Interviewer: What is the target, and where is the site?

Designer: It is a bifunctional aldehyde dehydrogenase/enoyl-CoA hydratase from Pseudomonadota, possibly just one domain. The site spans several strands and adjoining loops, mixing hydrophobic and charged side chains.

Interviewer: The target sequence is: MAWFEDIEIGRVIELGSHTFTSDDIIRFAEKYDPQPFHTDPEAAKDSHFGGLVAAGWHIAAVWMKLMIGARETAPKDESKPAPDGRQAPQGGPSPGFFDLKWIKPVRAEDTISYRTTTIEKVDLKSRPYQGIIRSLNEGFNQDGELVFSFIGQGLIERCEPYAAPSEG

The binder, a 120-residue nanobody, starts as: EVQLVESGGGLVQPGGSLTLSCAASGSVSSNRMMAWYRQAPGKKRELVAGIIGGRPRSYMDSVKGRFTISRDNAKNSVYLQMNSLRAEDTAVYYCAALGTRQTAPSYYYWGQGTLVTVSS

A model of the two together, with the target as the first chain:
């Protein structure tokens, strides 16, 4: 993991893909979102969707699984130690997300490919050893259509503490 | 497929102002990140400002307070208002749009660039 200062806005990382099989859609929805159009293929045919579709939170959960997997298999970053002796940055808990959208239905047997793009770095005056990284997270179906997006946030350690800019 | 065409570059004296425009052809969703990058001679291309929807998301430190990115979704256009220009702002400025789907190495569509020269 890179220090906050070294993270590049505009970088895109592929997270991988997942095929939403009918059985997986039903299994998830029976536990977590048991609406008929997520659990019953016959009832789904008469729904607004016209067939079985994945629960929105299932689509988001797969993003988290792939994000964690991509993080664990990424090449080790060779961040230099901080002047204060810290050897590598640590992440913190997420302060939340923005603009979550389920843009198109994810149908049985669709394959969704996910990616994350760094879009914003936020300095924290009250937490001078941390900053917030905001990322645009997107899922695309096999036809290249955007089906899912949100802006995620992460707390990332700074190599050097934030100092408010002098007069500019 | 998205094509981007920049305009508004030119020669300007230090302290002057320019507005760069980027017209996008094709369908560009308001969720798509758009940005201005610049490349000075002998230097790497660097992000100047980025925007999603109508909300600016990033500025490079040296341009904060001087440059403003904005977007007109109805006209499919992105603008960069550049004030208090300095010699160090001399570069080719590129409009960029994050693509909807790609494999590496490039995830962005790029314009051809517009030259900004700040010189007395």
């Amino acid at each position: 993991m890179a220090w906050f200062e070294d993270i590049e806005i505009g970088r895109v990382i592929e997270l991988g893909s997942h095929t939403f099989t009918s059985d997986d859609i039903i299994r998830f929805a029976e536990k977590y979102d048991p609406q008929p159009f997520h659990t019953d293929p016959e009832a789904a045919k008469d729904s607004h969707f016209g067939g079985l579709v994945a629960a929105g939170w299932h689509i988001a959960a797969v993003w988290m699984k792939l994000m964690i997997g991509a993080r664990e298999t990424a090449p080790k970053d060779e961040s230099k130690p901080a002047p204060d002796g810290r050897q590598a940055p640590q992440g913190g808990p997420s302060p939340g997300f923005f603009d979550l959208k389920w843009i198109k239905p994810v149908r049985a047997e669709d394959t969704i490919s996910y990616r994350t793009t760094t879009i914003e770095k936020v300095d924290l005056k009250s937490r001078p050893y941390q900053g917030i990284i905001r990322s645009l997270n997107e899922g695309f179906n096999q036809d290249g259509e955007l089906v899912f997006s949100f802006i995620g946030q992460g707390l990332i350690e700074r190599c050097e503490p934030y100092a408010a800019p002098s007069e500019g | 497929e998205v094509q981007l065409v920049e305009s508004g570059g030119g020669l300007v004296q230090p302290g002057g102002s320019l507005t760069l425009s980027c017209a996008a052809s094709g369908s560009v969703s308001s969720n798509r990140m758009m940005a201005w990058y610049r490349q000075a001679p002998g230097k790497k291309r660097e992000l100047v400002a980025g925007i999603i929807g109508g909300r600016p998301r990033s500025y490079m430190d040296s341009v904060k307070g001087r440059f403003t990115i904005s977007r007109d979704n109805a006209k499919n256009s992105v603008y960069l208002q550049m004030n208090s220009l300095r010699a160090e702002d001399t570069a080719v400025y590129y409009c960029a749009a994050l693509g909807t789907r790609q494999t590496a190495p490039s995830y962005y569509y790029w314009g051809q660039g517009t030259l900004v020269t700040v010189s007395s």

How are variants compared?

Designer: Each round is set against the template, the best design so far. All structures and effects on binding are computed, not measured. Numbering runs sequentially along each chain.

Interviewer: What does Y108A do in the binder's CDR3?

Designer: It brings a large predicted loss. Y108 rests against target G10 and hydrogen-bonds to its backbone. Alanine lacks both ring and hydroxyl, and the variant has no reliable pose, suggesting that the tyrosine is an anchor.

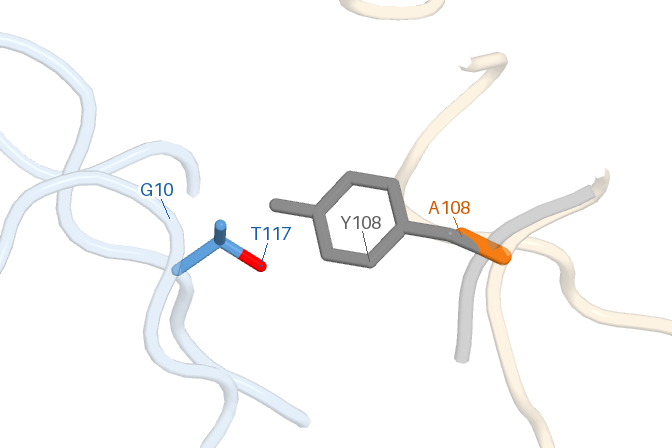
Y108A overlaid on the template's pose near target G10 and T117, with the old side chain gray, the new orange and target residues blue. Dashes in these pictures mark polar contacts in a single prediction; the text goes by what most predictions agree on, which may be fewer bonds.

Interviewer: And M33F, in CDR1?

Designer: The predicted effect is strongly positive, so F33 enters the template. Both side chains lie against target I119, but a rigid ring may cover that hydrophobic surface better than flexible methionine.

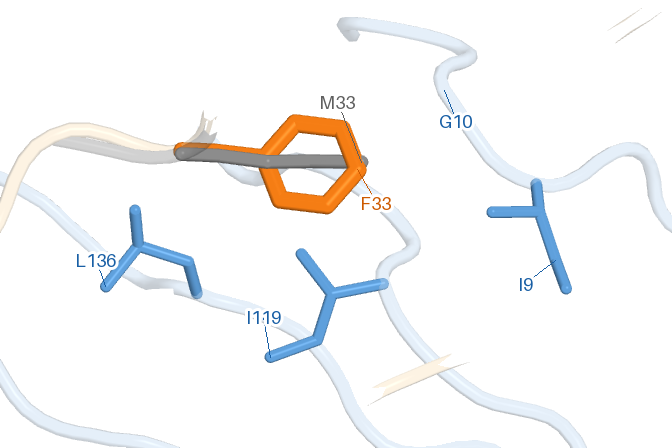
M33F beside target I9, G10, I119 and L136.

Interviewer: What about I52M and R57K in CDR2, with T100E and R101N in CDR3?

Designer: Together they are predicted to be harmless, but the template stays. Binder position 52 trades target I119 for L136, and position 57 loses its salt bridge to target E120. The binder's E100 only grazes the surface, while N101 settles against target G144. Gains and losses may cancel.

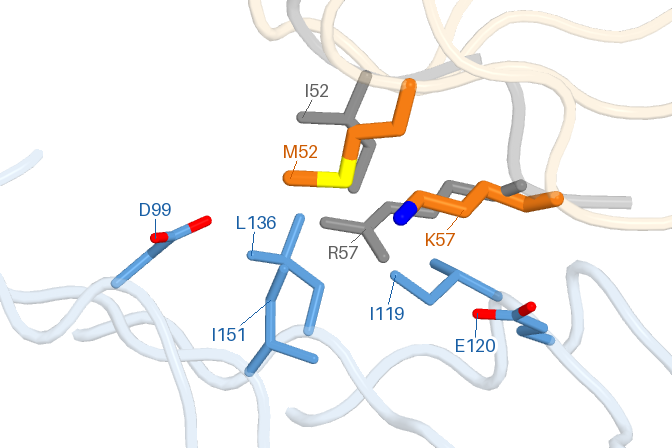
R57K and I52M near target I119, E120 and L136.

Interviewer: How do F33Y, L98P, T100S and Y108L fare?

Designer: They are predicted to be very harmful, leaving no dependable pose. In the template, CDR3's L98 lies across target R115 and T117. Proline could distort that loop, and leucine cannot supply Y108's hydrogen bond, but no replacement is isolated.

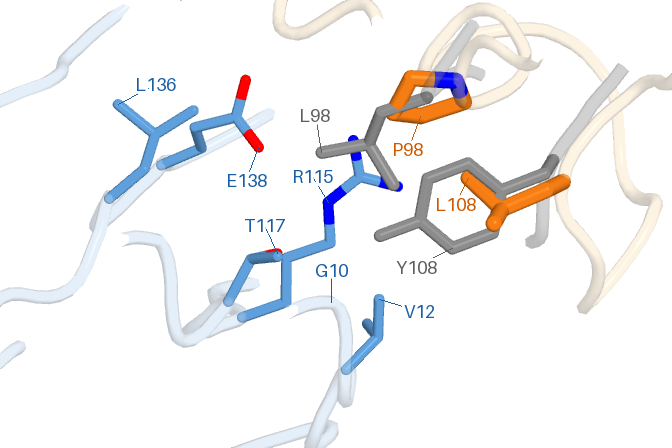
Y108L and L98P overlaid on the template's pose near target G10, V12, R115 and T117.

Interviewer: And I52W, L98E, T100I and Y108L?

Designer: Another large predicted loss, and the binder cannot be placed confidently. Tryptophan might crowd target I119, while glutamate puts charge where leucine packs. Losing binder Y108 could also suffice.

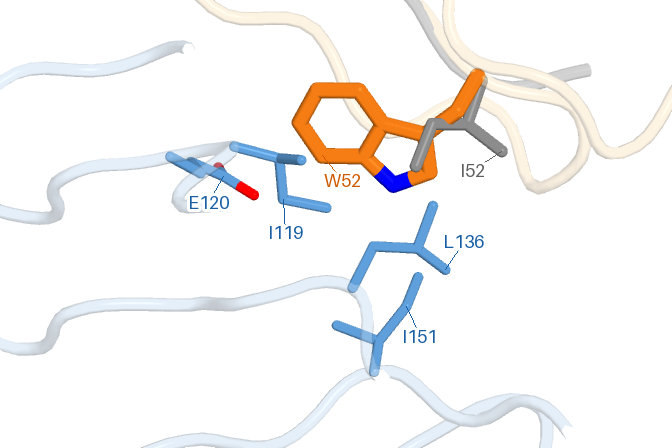
I52W overlaid on the template's pose near target I119 and L136.

Interviewer: What follows from R57L, S58P, L98Y and Y108N?

Designer: The predicted effect is strongly negative, with no trustworthy pose. In CDR2, S58 touches target I9 and hydrogen-bonds to the backbone of target I119. Proline cannot donate such a bond, though Y108's removal again clouds the cause.

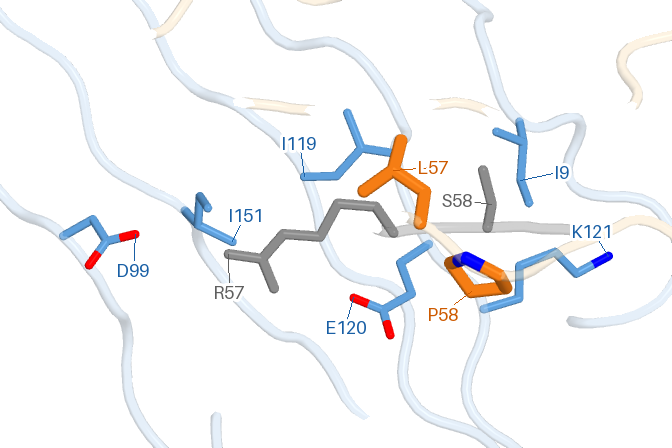
R57L and S58P overlaid on the template's pose near target I9, I119 and E120.

Interviewer: What about R57L alone?

Designer: It is predicted to be helpful and joins the template. Leucine keeps arginine's packing against target I119 and E120. Binder R55 takes over the salt bridge to E120, along with the unfavorable proximity to positively charged target R134. The benefit may lie in this rearrangement, although binder S58 loses its earlier contacts. A losing combination can evidently hide a useful replacement.

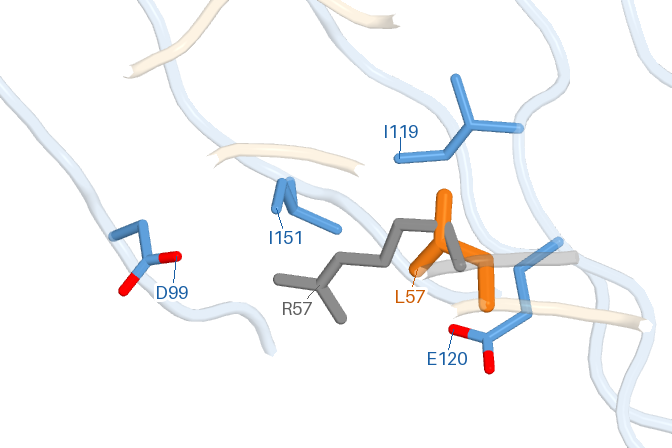
R57L beside target D99, I119 and E120.

Interviewer: Next door, what does S58L do?

Designer: It gives a predicted loss. Serine's hydrogen bond, now to the backbone of target K121, gives way to leucine packing against target F98 and I151. The pose shifts, separating framework L47 from target I9 and binder I52 from target I119 and I151. The new contacts apparently do not compensate.

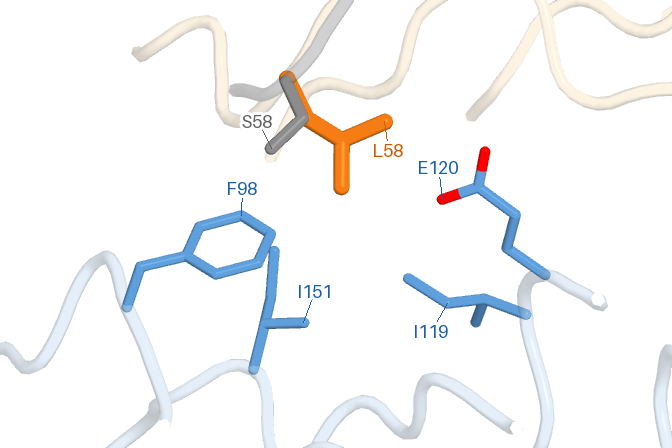
S58L near target F98 and I151, with the old binder overlaid on the new pose.

Interviewer: And L98F?

Designer: That is predicted to be very harmful, and no convincing pose emerges. Phenylalanine is also hydrophobic, so the likely problem is shape: its ring may not fit where leucine meets target R115 and T117.

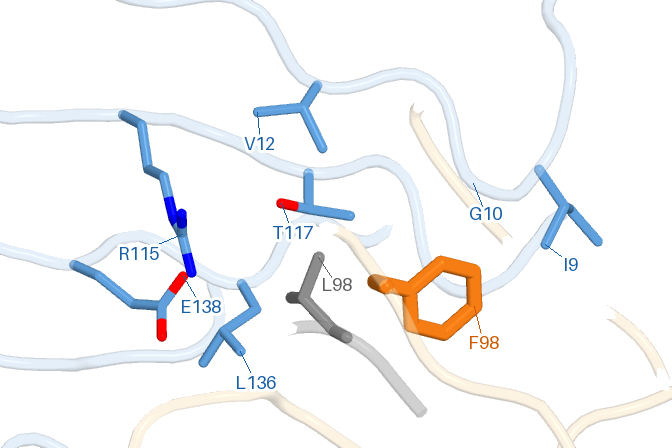
L98F among target V12, R115, T117 and L136.

Interviewer: How does R55N, in CDR2, compare?

Designer: The predicted loss is large. R55 packs against target F98 and pairs with target E120, whereas short, neutral asparagine merely brushes target K101, and the binder shifts. With leucine at binder position 57, the loop probably has no substitute partner for E120.

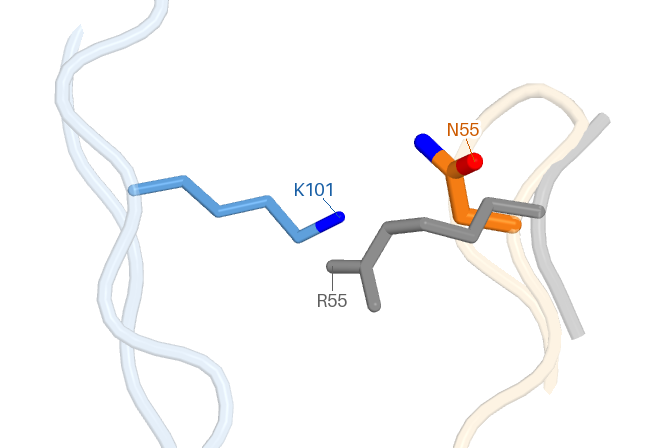
R55N near target K101, with the old binder overlaid on the new pose.

Interviewer: What about N31I, I52V, L57R and T100F together?

Designer: The predicted effect is positive, and all four enter the template. Where threonine only skims the surface, F100 packs against target S113, F140 and G144. Restored R57 forms salt bridges with target D99 and E120 as binder R55 gives up its own. V52 keeps target I119 and L136, while CDR1's I31 makes no steady contact. The pose shifts, bringing binder R32 against target L146 and S149. The added aromatic packing plausibly helps, but no single replacement can take the credit.

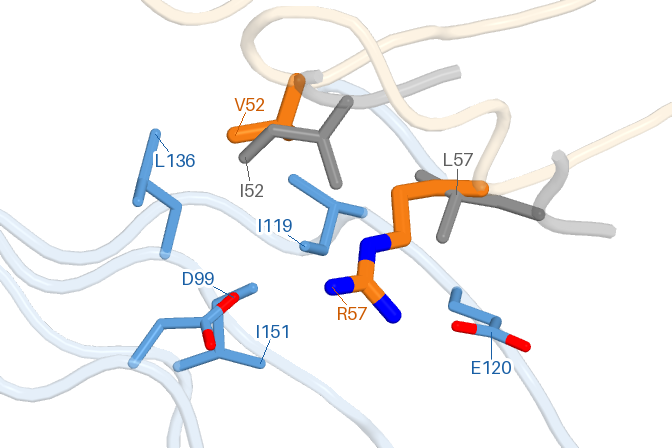
L57R and I52V beside target D99, I119, E120 and L136.

Interviewer: And Q102N, in CDR3?

Designer: It is predicted to be harmless, and the template keeps Q102. Either amide hydrogen-bonds to the backbone of target Q142, so the shorter reach seems sufficient.

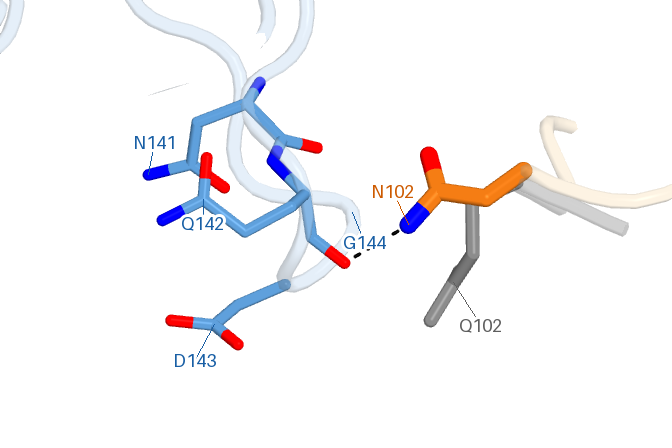
Q102N beside target N141, Q142 and D143.

Interviewer: What happens with R32G, S58D, G99K and F100L?

Designer: A large predicted loss, with the binder's placement unresolved. The set risks R32's hydrogen bond to target S149, S58's to target I119 and G99's to target R115, and it removes the ring lying against target F140. These effects cannot be separated here.

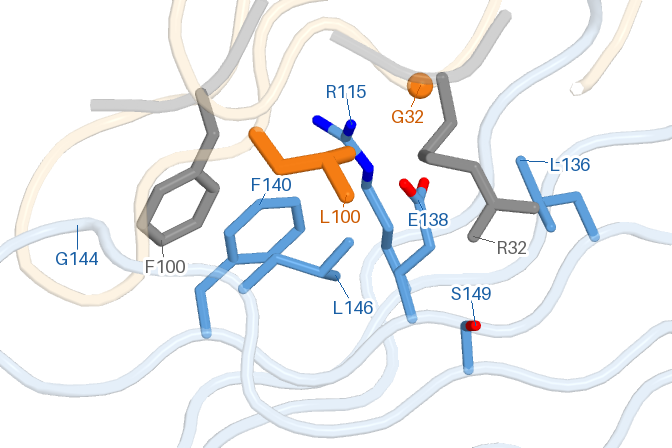
F100L and R32G overlaid on the template's pose near target F140, L146 and S149.

Interviewer: And R57W, Q102N, S106K and Y108S?

Designer: Their predicted effect is strongly negative, again without a reliable pose. CDR3's S106 hydrogen-bonds to target E14 and R115, and lysine might be repelled by the latter. The binder also gives up R57's charge and Y108's ring, so several causes are possible.

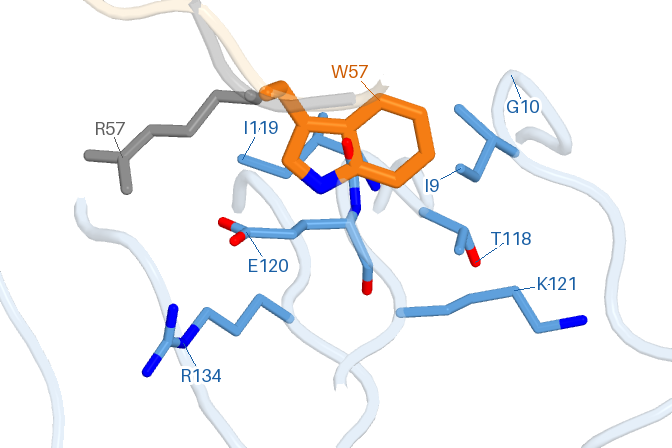
R57W overlaid on the template's pose near target I119, E120 and R134.

Interviewer: What does R32I do in CDR1?

Designer: The predicted effect is neutral, and the template stays. Isoleucine loses the hydrogen bond to target S149, but removes a like charge near target K101 and packs against target L136, E138 and L146. It looks like an even trade.

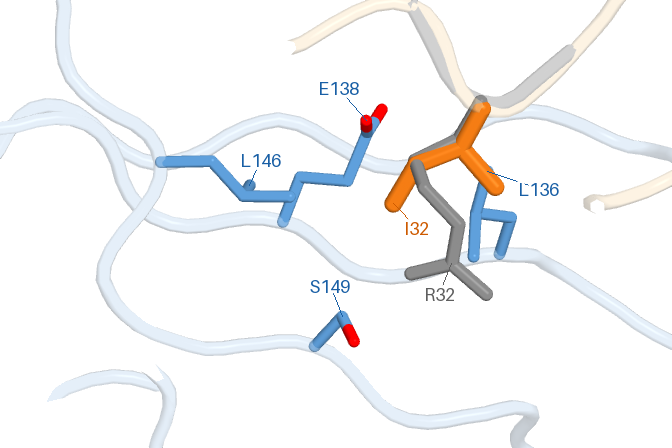
R32I beside target L136, E138, L146 and S149.

Interviewer: And G99K by itself?

Designer: It is predicted to be very harmful. Glycine's backbone hydrogen bond to target R115 disappears, and lysine scarcely contacts that residue. Binder R57 also loses its packing against target E120. Bulk, charge repulsion or reduced backbone freedom could be responsible.

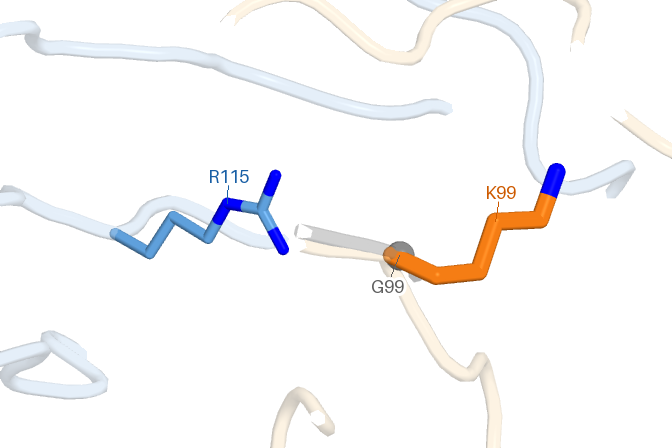
G99K beside target R115.

Interviewer: Which design ranks best overall?

Designer: The one carrying N31I, M33F, I52V and T100F, a large predicted gain over the start with a confidently modelled interface. Its sequence is: EVQLVESGGGLVQPGGSLTLSCAASGSVSSIRFMAWYRQAPGKKRELVAGIVGGRPRSYMDSVKGRFTISRDNAKNSVYLQMNSLRAEDTAVYYCAALGFRQTAPSYYYWGQGTLVTVSS

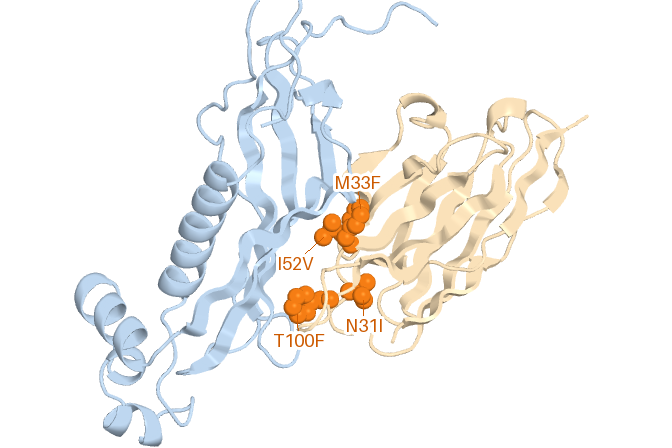
The final complex, with the target pale blue, the binder pale orange and side chains differing from the start as orange spheres.

Interviewer: So what does this target want from a binder?

Designer: The predictions favor hydrophobic cover around target I119, from phenylalanine at binder position 33 and a compact aliphatic residue at 52. They also favor a CDR2 arginine, at 55 or 57, paired with target E120, and serine at 58 to bond with the target backbone.

In CDR3, they favor leucine at 98 against target T117, glycine at 99 beside target R115, and tyrosine at 108 on target G10. Binder F100 and S106 add packing and hydrogen bonds respectively, though neither is tested alone. Binder position 32 accepts arginine or isoleucine, and 102 either amide.

The predictions argue against a ring at 98, lysine at 99, leucine at 58, stripping away Y108, or leaving target E120 without a positive partner.